The target is an HIT family protein from Actinomycetes.

Target sequence: MTTSFTMSSQRLGAAPAPCTFCRIVRSDAEDVRDFGTMVAFLDAYPVSQGHFLVVPKRHLADYFELSVTELGDSNRALRDLRANLLKTDSSITGFNVGVNCGVAAGQTVEHAHIHLIPRRQGDTPNPRGGVRGVIPARMSY

Starting nanobody (VHH), numbered sequentially like the target: QVQLQESGGGLVQAGGSLRLSCAASGSVSSKYTLTWYRQAPGKQREWVATMFPDGGLKYASSVEGRFTLSRDNAKNTVYLQMNSLKPEDTAVYYCNLQQKLKMYWGQGTQVTVSS

All structures and binding outcomes here are predicted from models of the target–binder complex, and none is measured.

## Candidate 1

K100V/M103Y, made in CDR3 of the starting design, is expected to reduce affinity sharply. In the parent, meaning the best design so far, binder Met103 rests against target Leu42, while Lys100 only grazes target Asp43 and Ala44. The candidate cannot be placed reliably on the target. A rigid tyrosine may fit poorly where flexible methionine meets Leu42, but either replacement could be responsible. The starting design remains the parent.

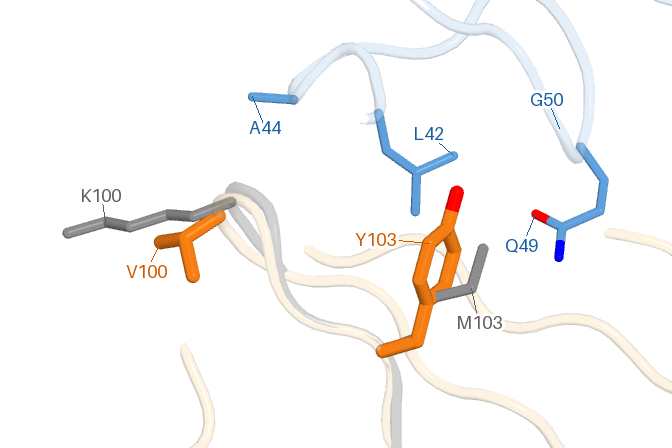
K100V/M103Y laid onto the parent's pose near target Leu42, Ala44 and Gln49, with old side chains gray, new ones orange and target residues blue. Only one of the repeated predictions is pictured each time, with dashes for its possible hydrogen bonds; the description keeps to bonds found in a majority of the models.

## Candidate 2

With P53Q/N96Q, the modelled interface improves. In CDR2, Pro53 has no lasting contact, whereas Gln53 lies against target Tyr45. In CDR3, Asn96 hardly reaches target Gln49, and Gln96, one methylene longer, settles against it. Framework Tyr37 also gains contact and a hydrogen bond with target Asp89. Added reach plausibly helps at both positions, though their shares cannot be separated. This candidate becomes the parent.

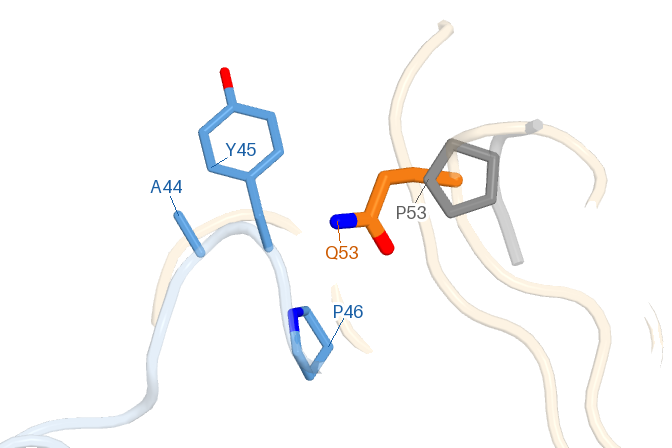
P53Q beside target Ala44, Tyr45 and Pro46.

## Candidate 3

Computed binding goes down steeply with T33D/F52L. The parent's Thr33, in CDR1, sits on target Pro46, and its Phe52 covers target Pro46, Val47 and Ser48. No dependable binding mode emerges for the candidate. Aspartate brings a charge next to a nonpolar proline ring, and leucine gives up a broad aromatic face, so either could upset this patch. Both are dropped.

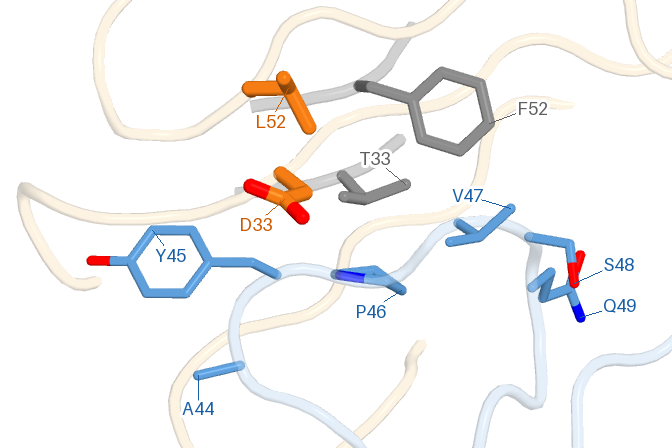
T33D/F52L along the target loop from Ala44 to Gln49.

## Candidate 4

L101T/K102F leaves computed binding about level. Binder Leu101 touches target Ile24 and Phe41, and the smaller Thr101 keeps only Phe41. At position 102, lysine's contact with target Asp31 gives way to a phenylalanine contact with Ala29. The hydrogen bond from binder Tyr37 to target Asp89 disappears too. The new contact may offset the losses, or these differences may all be minor. The parent stays.

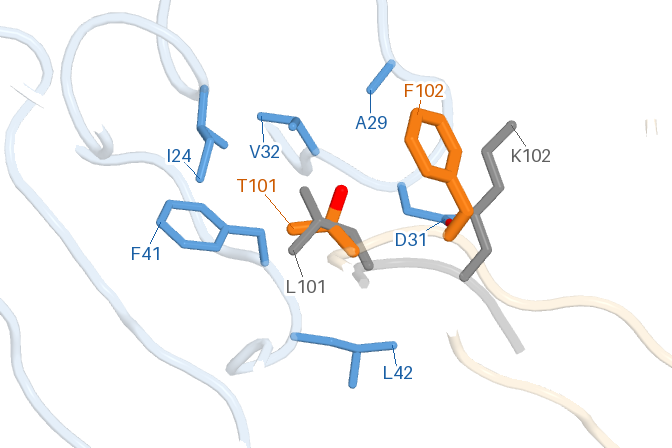
L101T/K102F among target Ile24, Ala29, Asp31 and Phe41.

## Candidate 5

T35H, in CDR1, is expected to hurt. Both threonine and histidine lie against target Gln49, but in the candidate binder Phe52 loses touch with target Ser48. The bulkier imidazole may nudge this target loop away from CDR2, which would suggest that space beside Gln49 is limited. Thr35 is retained.

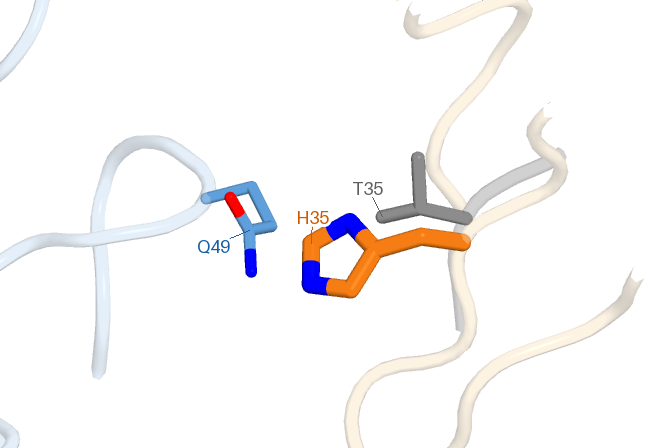
T35H next to target Gln49.

## Candidate 6

The modelled interface deteriorates badly with F52A. Phenylalanine spans target Pro46, Val47 and Ser48, while alanine holds no steady contact. The losses spread to the framework: Tyr37 parts from target Asp89, and the backbone of Arg45 loses its hydrogen bond to target Ser90. As a single replacement, this isolates the value of the Phe52 side chain, which appears to steady the whole pose as well as cover its own patch. The parent is unchanged.

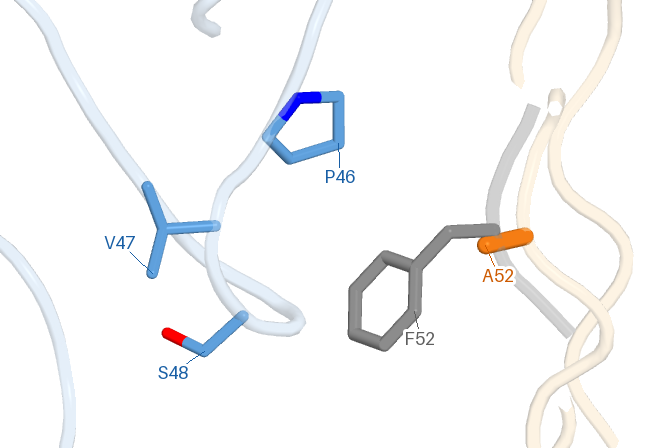
F52A facing target Pro46, Val47 and Ser48.

## Candidate 7

T33V/F52Y is expected to enhance affinity. Val33 meets target Pro46 as threonine did, with a methyl in place of the hydroxyl, which should suit the nonpolar ring. Tyr52 keeps an aromatic face on target Val47 and Ser48, though it no longer rests on Pro46 in this model.

In the framework, Gln44 gains a hydrogen bond to the backbone of target Leu86. The backbone of Trp47 now bonds to target Asp89, while Tyr37 loses its bond to that residue. The binder may be seating itself a little differently, and neither replacement can take the credit alone. Both carry forward in the new parent.

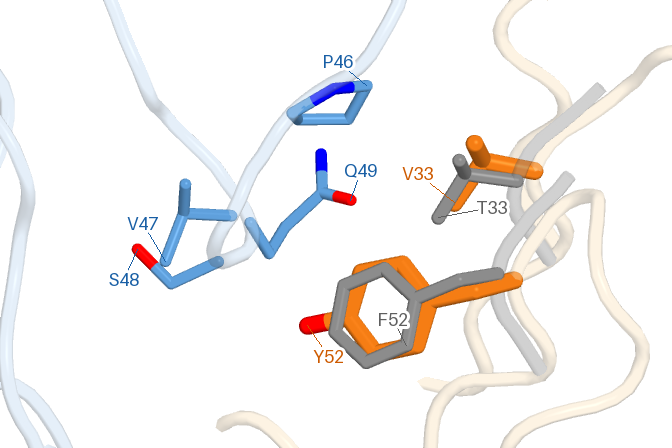
T33V/F52Y against the target stretch from Pro46 to Gln49.

## Candidate 8

For Y52L/Q53T, computed binding goes down by a wide margin. Leu52 merely brushes target Pro46 and Val47, where tyrosine lay firmly on Val47 and Ser48. Thr53 still touches target Tyr45 but lacks the hydrogen bond that the parent's Gln53 makes to the backbone of target Ala44, probably because it is too short. Framework bonds to target Leu86, Asp89 and Ser90 also vanish. CDR2 thus gives up both ring coverage and polar reach, and the candidate is discarded.

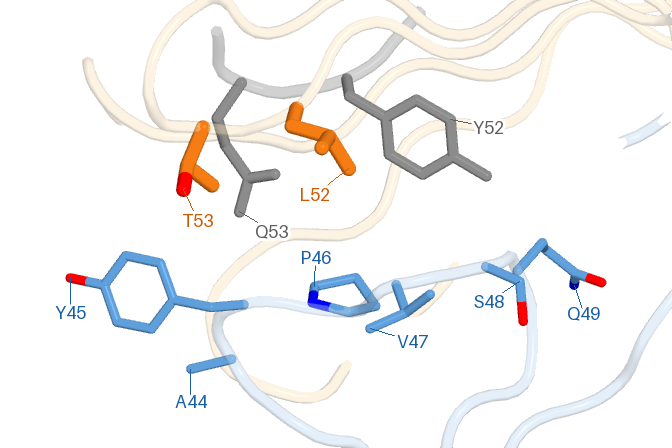
Y52L/Q53T beside target residues Ala44 through Gln49.

## Candidate 9

T50I/Y52H is expected to hurt severely. Binder Thr50 has only a faint contact with target Gln49, and Ile50 has no stable one. His52 just skims target Pro46 and Val47, while framework hydrogen bonds to the backbones of target Leu86, Lys87 and Ser90 are lost. Histidine is aromatic, but its smaller, more polar ring may be a poor substitute for tyrosine here. Ile50 could contribute as well. Neither is kept.

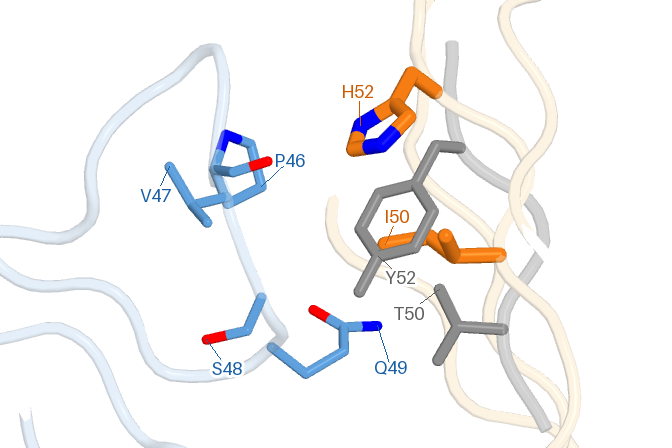
T50I/Y52H near target Pro46, Val47, Ser48 and Gln49.

## Candidate 10

With Y52F/K58G, the modelled interface deteriorates. Phe52 preserves tyrosine's contacts with target Val47 and Ser48, but Gly58 has no side chain to replace the hydrogen bond from Lys58 to the backbone of target Asp123. At target Gln49, binder Thr35 loses a hydrogen bond and Tyr37 gains a contact. Removal of the lysine is a plausible cause, although the missing tyrosine hydroxyl may also matter. The parent keeps Tyr52 and Lys58.

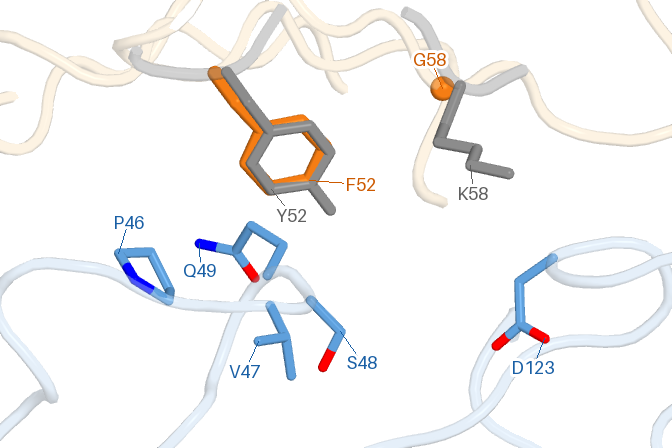
Y52F/K58G with target Pro46 to Gln49 and Asp123.

## Candidate 11

Computed binding goes up with L101Y. Leucine reaches target Ile24 and Phe41; tyrosine keeps both and extends to Thr20 and Ala44. Framework Trp47 also picks up contact with target Gln49. The gain belongs to this one replacement, probably because the larger ring covers more of a mostly nonpolar patch where a target helix meets a strand. This candidate is the new parent.

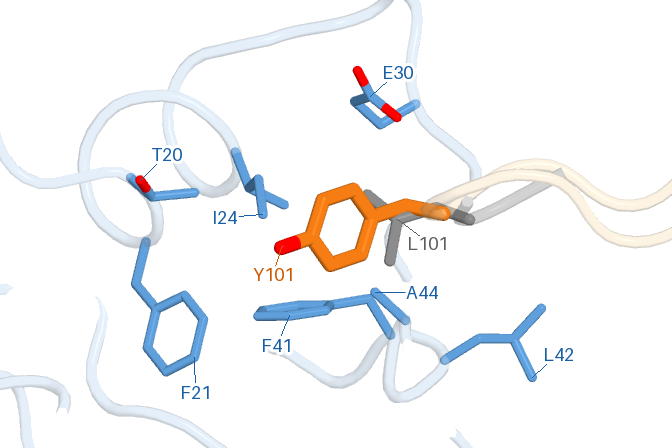
L101Y among target Thr20, Phe21, Ile24, Phe41 and Ala44.

## Candidate 12

Q96T/K100W is expected to make little difference to affinity. Binder Gln96 hydrogen-bonds to target Gln49, which the shorter Thr96 scarcely reaches. Trp100, like lysine before it, stays at the fringe of target Asp43 and Ala44, adding only a glancing touch on Tyr45. The bond from position 96 therefore seems dispensable, unless tryptophan compensates in a way the contacts do not show. The parent is retained.

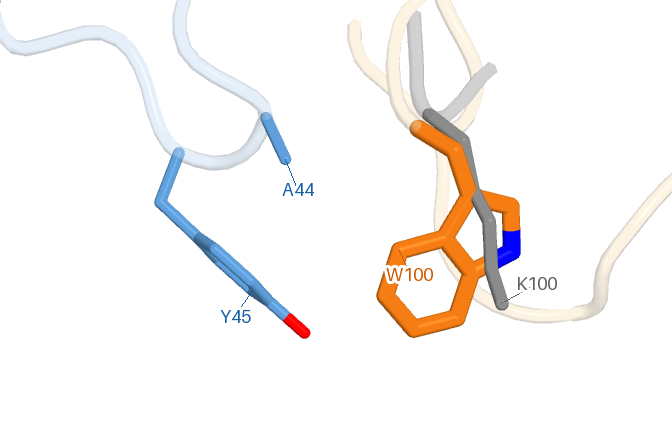
K100W near target Ala44 and Tyr45.

## Candidate 13

Q53L/Y101S is expected to reduce affinity greatly. In the parent, Gln53 bonds to the backbone of target Ala44 and leans on Tyr45, while Tyr101 covers target Thr20, Ile24, Phe41 and Ala44. The candidate's position on the target is too uncertain to assign contacts. A leucine side chain cannot form that hydrogen bond and serine is too small to cover that patch, so two supports may be failing together. Both replacements are rejected.

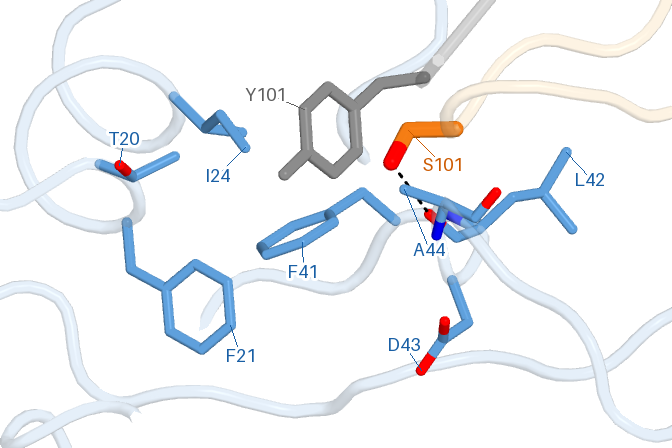
Y101S facing target Thr20, Ile24, Phe41 and Ala44.

## Candidate 14

A large fall in computed binding follows Q96P/Q98F. The parent's Gln96 bonds to target Gln49, and its Gln98 lies on target Leu42 while bonding to the backbone of Asp43. Modelling finds no trustworthy pose for the candidate. Since threonine was tolerated at position 96, losing the Gln49 bond is unlikely to be the whole explanation. Proline may distort the strand leading into CDR3, or phenylalanine may crowd a site that needs a polar partner. The parent stands.

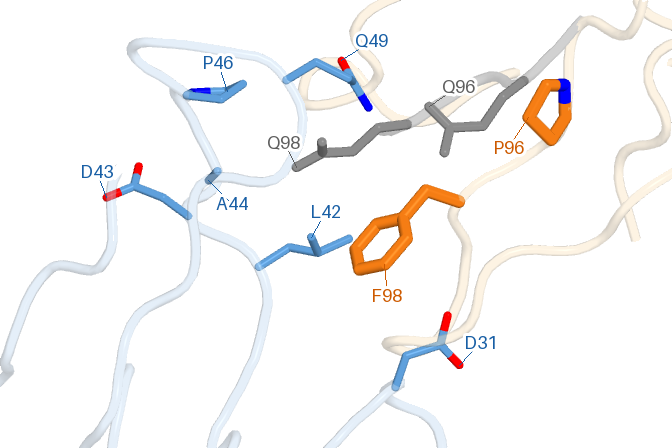
Q96P/Q98F laid onto the parent's pose near target Leu42, Asp43, Pro46 and Gln49.

## Candidate 15

The modelled interface is essentially unchanged by K102R. Binder Lys102 has only marginal contact with target Asp31, and arginine is similarly loose against Asp31 and Ala29. The replacement conserves the positive charge at what looks like the rim of the interface. Lys102 stays.

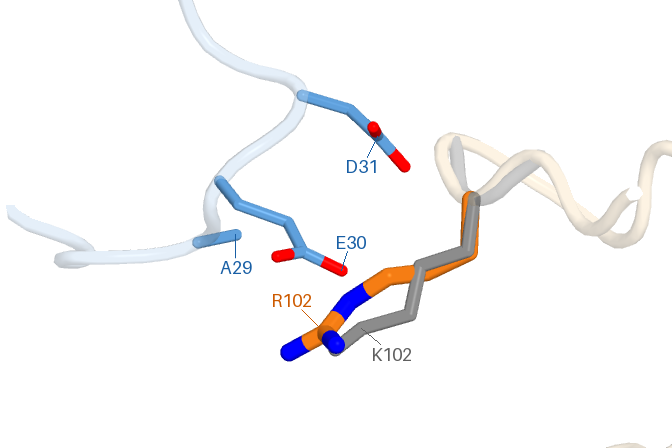
K102R beside target Ala29, Glu30 and Asp31.

## The resulting design

The best design overall is candidate 11, which carries T33V/F52Y/P53Q/N96Q/L101Y. Its interface is modelled with confidence, and its predicted binding is far better than the starting design's.

Final sequence: QVQLQESGGGLVQAGGSLRLSCAASGSVSSKYVLTWYRQAPGKQREWVATMYQDGGLKYASSVEGRFTLSRDNAKNTVYLQMNSLKPEDTAVYYCQLQQKYKMYWGQGTQVTVSS

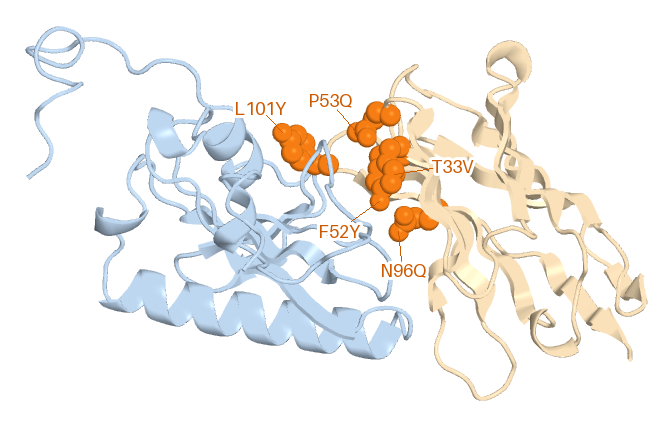
The whole final complex, with the target pale blue, the binder pale orange and side chains that differ from the start as orange spheres.

## What the target wants

The predictions favor large aromatic side chains at two binder positions. Position 52 needs a phenylalanine or tyrosine ring over target Pro46 to Ser48, and position 101 does best with tyrosine across target Thr20, Ile24, Phe41 and Ala44. Compact residues suit the neighborhood of the first ring, with Val33 on target Pro46 and Thr35 bonding to target Gln49.

The favored designs also reach the target's backbone with long polar side chains: Gln53 to Ala44 and Gln98 to Asp43. Met103 lies on target Leu42, and Lys58 is worth preserving, although none of these was varied alone. Framework Gln44, Arg45 and Trp47, never replaced, hold the target from Leu86 to Ser91, with Trp47 also meeting Arg120. Positions 100 and 102 appear more permissive, and position 96 accepts threonine as well as glutamine.

The clearest things to avoid, by these predictions, are stripping position 52 down to alanine and putting histidine at 35. Leucine or histidine at 52, aspartate at 33, isoleucine at 50, threonine or leucine at 53, glycine at 58, proline at 96, phenylalanine at 98, valine at 100, serine at 101 and tyrosine at 103 also warrant caution, though each fared poorly only as part of a pair.